Side-chain changes at the interface of a nanobody and a YcgL domain

The target was a YcgL domain-containing protein, ENI98_03770, from a Gammaproteobacteria bacterium; the sequence may represent one domain of it. Its site lay mainly on β-strands and neighbouring loops. The binder was a 125-residue nanobody, numbered sequentially rather than by an antibody scheme. All structures and binding outcomes were computed, and none was measured.

Target sequence: MMKIFNCSVYKSTRKMDTYLFVPLNTELENLPSALLETLGKLEHVMDLTLSEEKKLARNNSRKVIQSLKTEGYYLQLPALSQPIVP

Starting design: QVQLVESGGGSVQAGGSLRLSCAASGSLDSMNILGWFRQAPGKEREGVAALIRGLNATYYANSVKGRFTVSLDNAKNTVYLQMNSLKPEDTALYYCAADEDDNPDLIVRADLAYWGQGTQVTVSA

Here is the predicted structure of the unmutated complex.
């Protein structure tokens, strides 16, 4: 029926307006060390429920969910910054 | 630009239900965060429930999960908060808010661009 994906959102203390999404209950220490080093200390922001439903005006949820499933994280960068992690 | 007007607040006994409405004047199409916040006397404003449309995501504060439901009716340009199994600690002034940014931290910081005037919800023991 509807597919959902629960995740946790963390804020980077080193990179301005940079957020790391991970599947709920992820052990952060298991993420790539280069990523963790780039982001610095992470502060938990919130937990979210993502939906794959395609009826909304914007459709970024599938990309985020796919990254969570395949890479184990999704890195959201501010619009003014260039991507710097894999 | 958008103006938000809340309605549906009132007094109810514990265990009861209320449905809040937030009518928007102007289009919500550019709004990526649509949500409900509350402030009890002597406390800071806190996020209650929100839609993050750019992520197709829903946020609920732990204190309201399973009891409250946020939704959007695009045809009526209205955001709703269905509040079930109300408790005295839900007593607060409830605000509708919106932002064009999809940054989740805005919900935690209660730092959105557009706010309604608030509607009072009072839950008696």
């Amino acid at each position: 029926m509807m597919k959902i994906f629960n995740c946790s959102v963390y804020k980077s203390t080193r990179k301005m307006d940079t957020y790391l999404f991970v599947p709920l209950n992820t052990e952060l220490e298991n993420l790539p060390s280069a990523l963790l080093e780039t982001l610095g200390k992470l502060e938990h922001v919130m937990d979210l429920t993502l939906s794959e439903e395609k009826k909304l005006a914007r459709n970024n949820s599938r990309k985020v969910i796919q990254s969570l499933k395949t890479e184990g994280y999704y890195l959201q960068l501010p619009a003014l910054s260039q991507p710097i992690v894999p | 630009q958008v103006q938000l007007v809340e309605s549906g607040g009132g007094s109810v006994q514990a265990g009861g239900s209320l449905r809040l409405s937030c009518a928007a004047s102007g289009s919500l199409d550019s709004m990526n965060i649509l949500g409900w916040f509350r402030q009890a006397p002597g406390k800071e404003r806190e996020g209650v429930a929100a839609l993050i449309r750019g992520l197709n995501a829903t946020y609920y504060a732990n204190s309201v999960k399973g009891r409250f439901t946020v939704s959007l009716d695009n045809a009526k340009n209205t955001v709703y908060l269905q509040m079930n199994s109300l408790k005295p600690e839900d007593t607060a002034l409830y605000y509708c808010a919106a932002d064009e940014d999809d940054n989740p931290d805005l919900i935690v910081r209660a730092d959105l661009a557009y706010w309604g005037q608030g509607t009072q919800v009072t839950v008696s023991a």

At the outset, binder CDR2 paired its backbone with target T49 and S51, while CDR3 lay against target K11, Y19, V45 and M46. Each step altered the parent sequence, meaning the best design so far, and was compared with it.

1. Binding under L55F and A57L, both in CDR2, was predicted to be severely impaired. Binder L55 had rested on target F21, and binder A57 on target L48 and L50. The variant could not be placed reliably on the target. Crowding by the larger side chains was plausible, but neither change could be blamed alone.

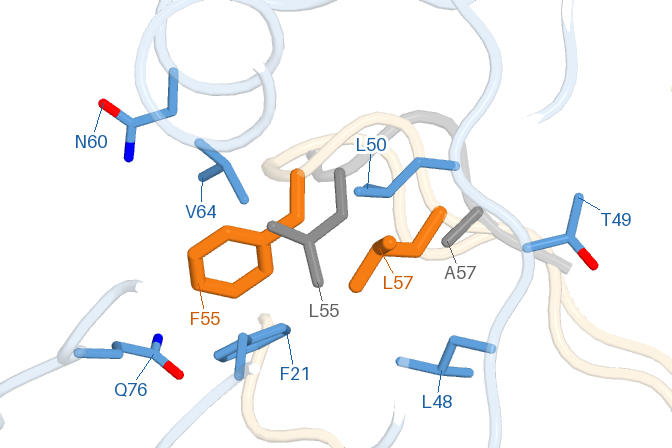
L55F and A57L near target F21, L48 and L50, with old side chains in gray, new ones in orange and target residues in blue. The close-ups each come from a single predicted structure, whose polar contacts are dashed; the discussion ignores those that don't recur across predictions.

2. For the CDR3 variant D105Y, predicted affinity was similar to that of the parent sequence. The aspartate had packed against target K11 and Y19 and formed a salt bridge with K11. Tyrosine gave up the bridge but kept both neighbours and reached target V45, so added packing may have offset the lost charge pair. The change was not retained.

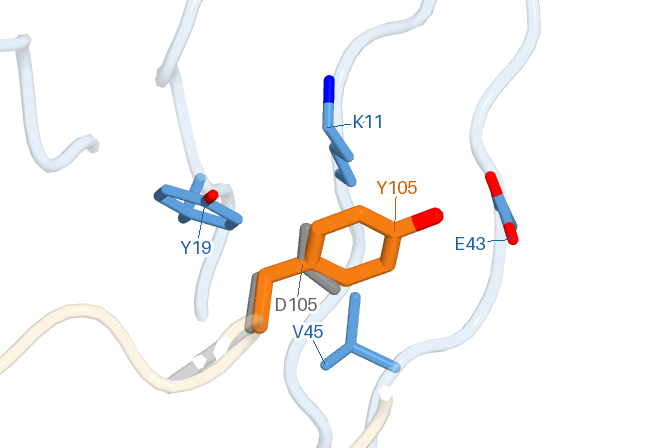
D105Y with target K11, Y19 and V45.

3. Against the parent sequence, N56S in CDR2 with P104A in CDR3 likely tied on predicted binding. Serine preserved the backbone pairing with target S51 and the contact with target L56, while losing a second hydrogen bond and the packing at S51. Alanine, like proline, touched target M46. Smaller residues seemed tolerable here, but neither was kept.

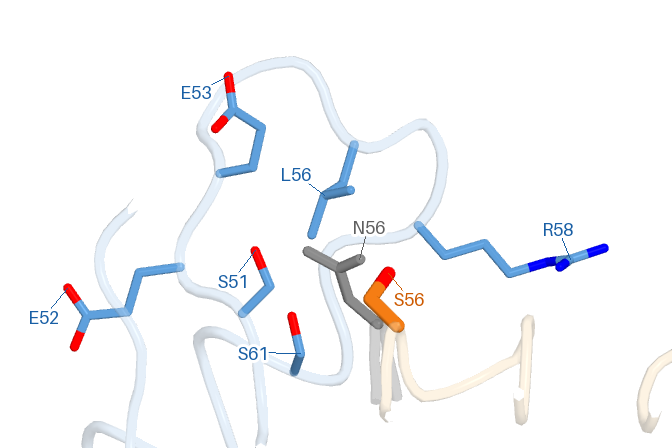
N56S with target S51 and L56.

4. With N56W, the modelled affinity of the binder was lowered. The asparagine had hydrogen-bonded to target S51, whereas tryptophan left the complex without a dependable pose. Since serine had been accepted, the bulky indole may have obstructed the close approach of the two backbones.

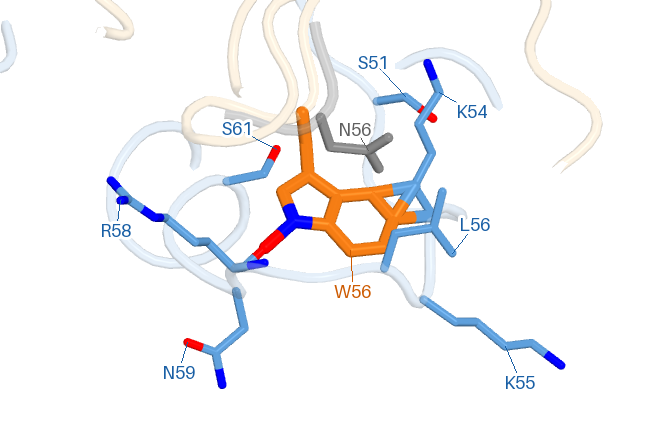
N56W with target S51, L56 and R58.

5. The CDR2 changes G54N and A57Y were predicted to weaken binding greatly. Binder G54 had only grazed target R58, N60 and S61, while binder A57 sat against target L48 and L50. No trustworthy arrangement emerged. As in step 1, position 57 had been enlarged, although the accompanying change again obscured the cause.

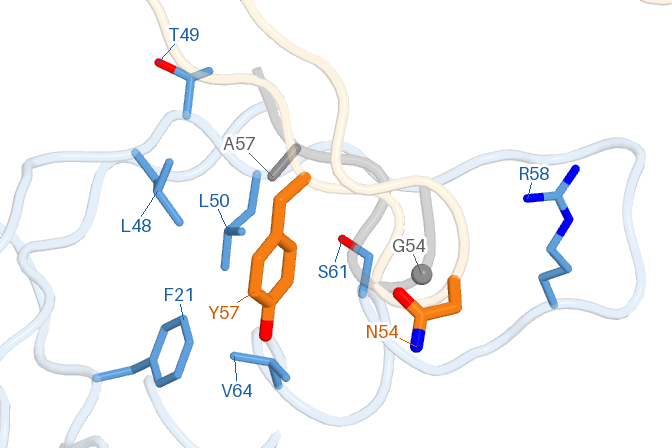
G54N and A57Y with target L48, L50, R58 and S61.

6. Binding under A57F alone was predicted to be impaired. The alanine's fit against target L48 and L50 gave way to an uncertain pose. Phenylalanine is chemically suited to leucine neighbours, so this isolated change suggested a shortage of room beside the paired backbones.

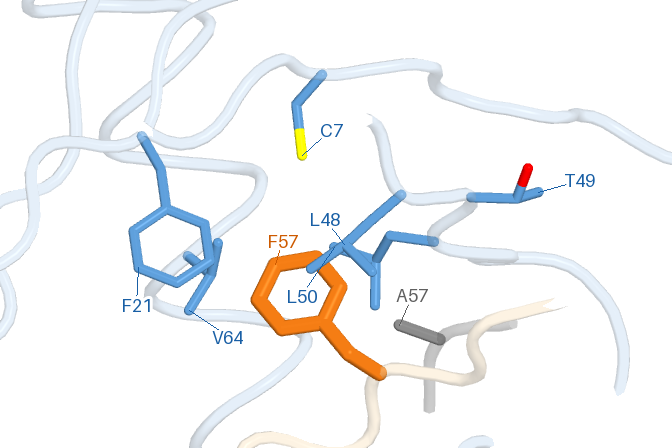
A57F with target F21, L48 and L50.

7. For D105N with I107L, both in CDR3, computed affinity was lower than that of the parent sequence. Asparagine kept target Y19 but lost both the salt bridge and the packing at target K11. Leucine met target M46 as isoleucine had. Unlike the tyrosine of step 2, asparagine offered nothing in exchange for the charge, a plausible explanation that did not exclude an effect of I107L.

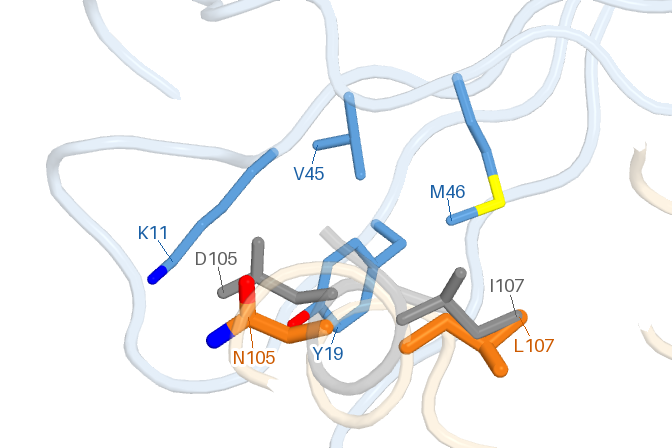
D105N and I107L with target K11, Y19 and M46.

8. Against the parent sequence, G54W with A57Q likely lost on predicted binding. The glycine's faint contacts and the alanine's packing on target L48 and L50 were replaced by a complex too uncertain to interpret. A polar replacement at position 57 had thus fared poorly as well, though the tryptophan could have contributed.

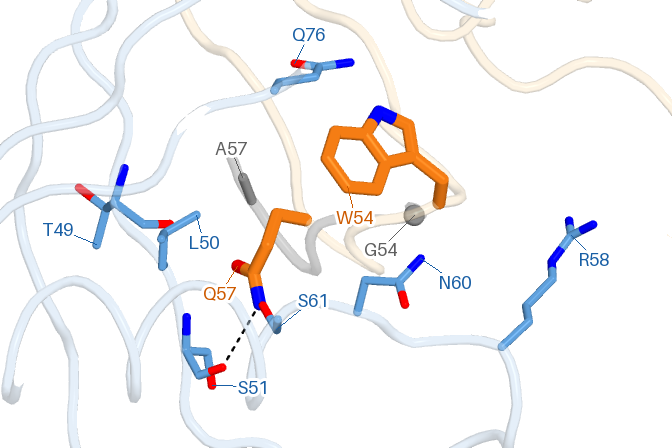
G54W and A57Q with target L50, R58, N60 and S61.

9. With N56V and P104E, expected affinity was lowered. The original residues had engaged target S51 and M46 respectively, and the variant found no well-defined pose. Branched valine might have disturbed the backbone pairing, or glutamate might have placed a charge against nonpolar methionine; the two effects could not be separated.

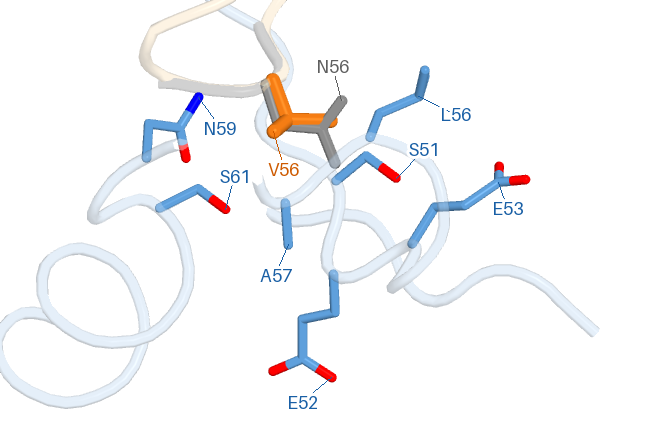
N56V with target S51 and L56.

10. L55F in CDR2 and D102T in CDR3 were predicted to leave binding about as it was. Phenylalanine retained target F21 and added target V64 and Q76, while threonine, like aspartate, scarcely reached Q76. The extra contacts brought no evident benefit, and the starting design remained the parent sequence. The tolerance of L55F here pointed to A57L as the likelier culprit in step 1.

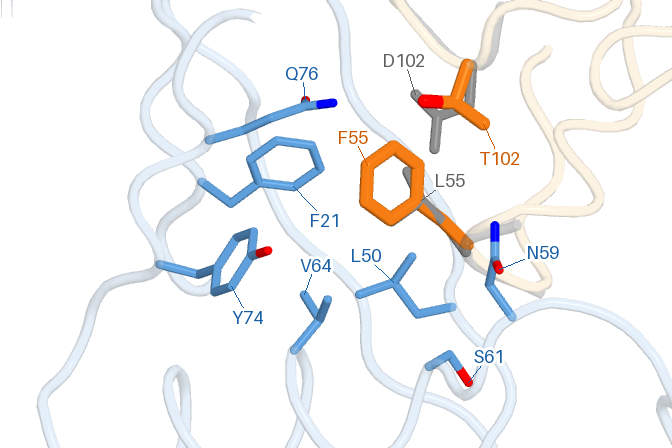
L55F and D102T with target F21, V64 and Q76.

11. Binding under N103Y, in CDR3, was predicted to be improved. Asparagine had hydrogen-bonded to and packed against target Y19; tyrosine dropped that bond but lay against both Y19 and target D17. Binder P104 also gained target V9 and Y19, and binder D102 formed a hydrogen bond to target Q76. The broad ring appeared to seat the loop more fully, and this variant became the parent sequence.

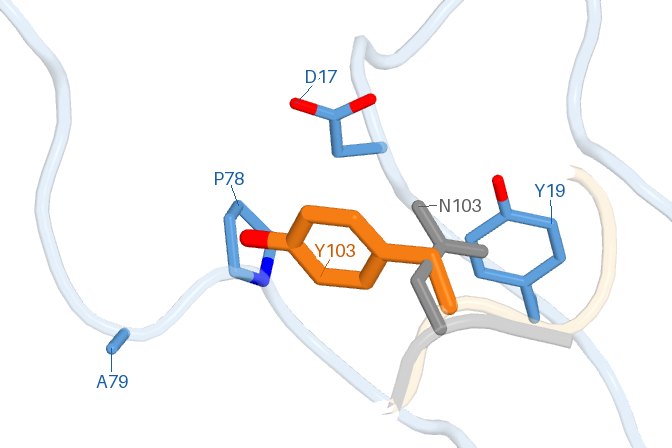
N103Y with target D17 and Y19.

12. For Y59H in CDR2 with P104A, predicted affinity was lower than that of the new parent sequence. Histidine kept target M46 and bonded to the backbone of target D47, but left target L48. Alanine retained only M46 of the proline's three partners, and binder N32 lost its hydrogen bond to target R58. P104A had been tolerated in step 3, so either proline now mattered more or Y59H carried the cost.

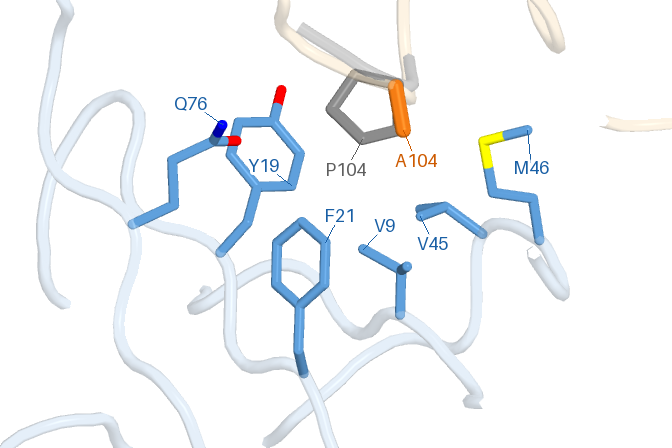
P104A with target V9, Y19 and M46.

13. Against the parent sequence, M31W in CDR1 with D102H likely tied on predicted binding. The methionine's backbone had bonded to target R58, whereas tryptophan made no lasting contact. Histidine exchanged a hydrogen bond to target Q76 for packing, and binder V108 gained target M46. Losses and gains may have balanced, and the pair was set aside.

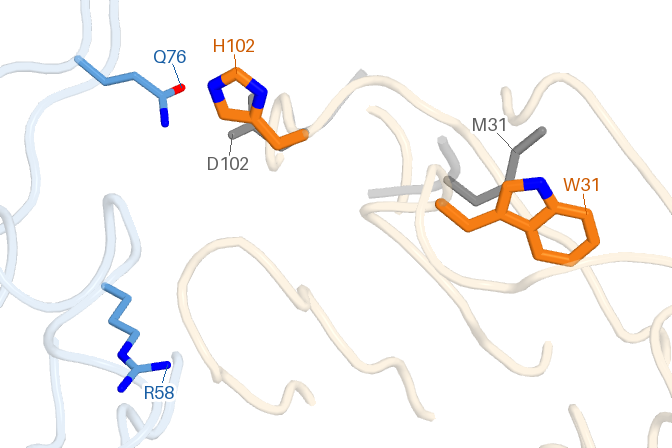
M31W and D102H with target R58 and Q76.

14. With I52F in CDR2 and D102R, modelled affinity was raised. Phenylalanine extended the isoleucine's contact with target L48 to include target M46. The longer arginine kept a hydrogen bond to target Q76, packed against it and bonded to the backbone of target L77. These gains apparently outweighed the loss of two contacts, binder N32 with target R58 and binder Y59 with target L48. Both changes were carried forward, their separate contributions unknown.

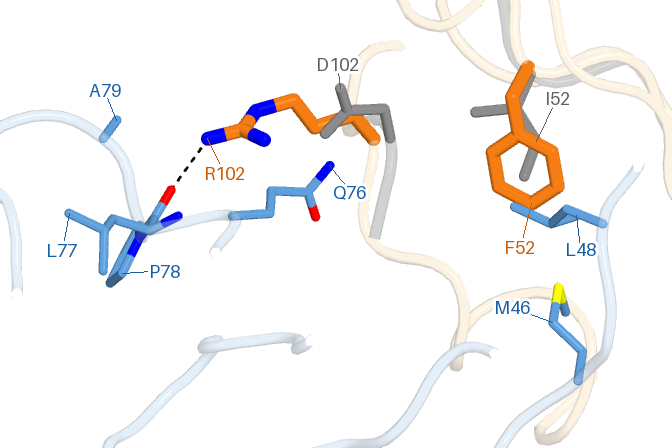
I52F and D102R with target M46, L48, Q76 and L77.

15. The CDR3 change V108Y was predicted to weaken binding greatly. Valine had packed against target V45, but tyrosine held no consistent contact with the target. The site probably suited a compact aliphatic group, although one lost contact did not fully explain so large a decline.

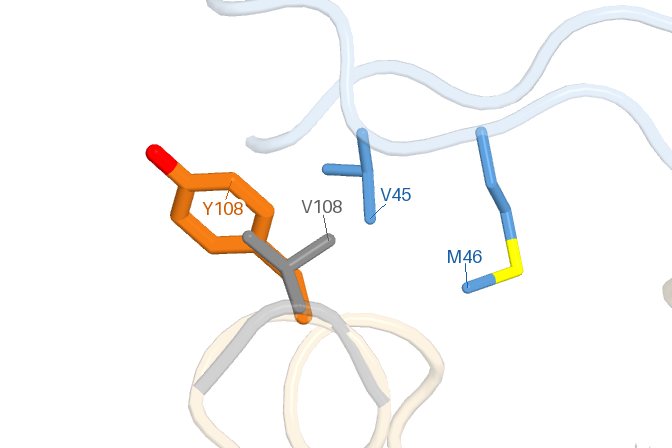
V108Y with target V45 and M46.

16. Binding under G54Y and L55I, both in CDR2, was predicted to be improved. Glycine had by now formed a backbone hydrogen bond with target N60; tyrosine instead packed against and hydrogen-bonded to target Q76. Isoleucine kept target F21 and added target L50. Binder R102 traded packing on Q76 for a backbone hydrogen bond to it, and binder N56 lost packing on target S51. Both changes were retained without separable credit. Position 54 could evidently accept a large residue, which cast further suspicion on position 57 in steps 5 and 8.

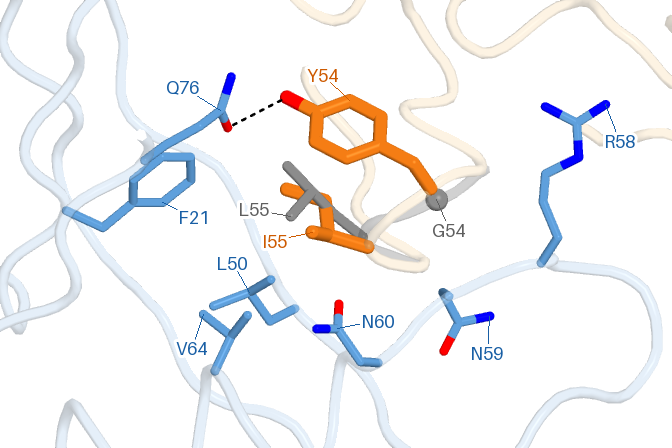
G54Y and L55I with target F21, L50, N60 and Q76.

The best design overall combined I52F, G54Y, L55I, D102R and N103Y. Its interface was modelled with confidence, and its predicted binding was far better than that of the starting design.

Final design: QVQLVESGGGSVQAGGSLRLSCAASGSLDSMNILGWFRQAPGKEREGVAALFRYINATYYANSVKGRFTVSLDNAKNTVYLQMNSLKPEDTALYYCAADEDRYPDLIVRADLAYWGQGTQVTVSA

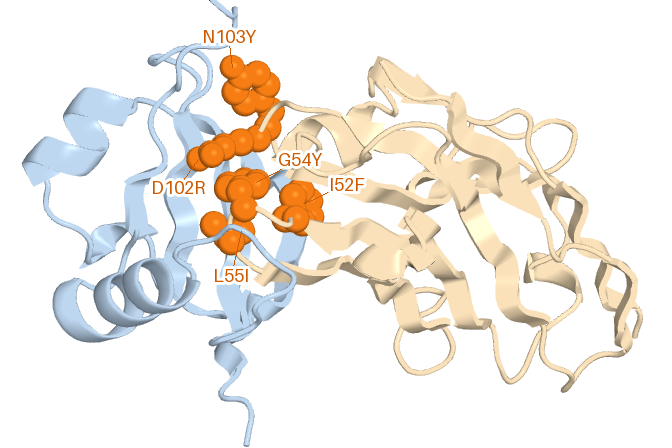
The whole final complex, with the target in pale blue, the binder in pale orange and side chains that differ from the start as orange spheres.

The predictions favoured a binder whose CDR2 backbone paired with target T49 and S51 through positions 58 and 56, with a small polar residue at 56 and alanine at 57. Around this, they favoured hydrophobic side chains on target M46, L48, F21 and L50, supplied by binder F52, I55, Y59 and I107. Binder Y54 and R102 provided hydrogen bonds to target Q76, though each had arrived with another change. In CDR3, the preferred arrangement was tyrosine at 103 against target D17 and Y19, proline at 104 against target V9, Y19 and M46, aspartate or tyrosine at 105 beside target K11, and valine at 108 against target V45. The models argued against enlarging binder position 57, placing bulky rings at 56 or 108 and, less certainly, removing the charge at 105 without compensating packing.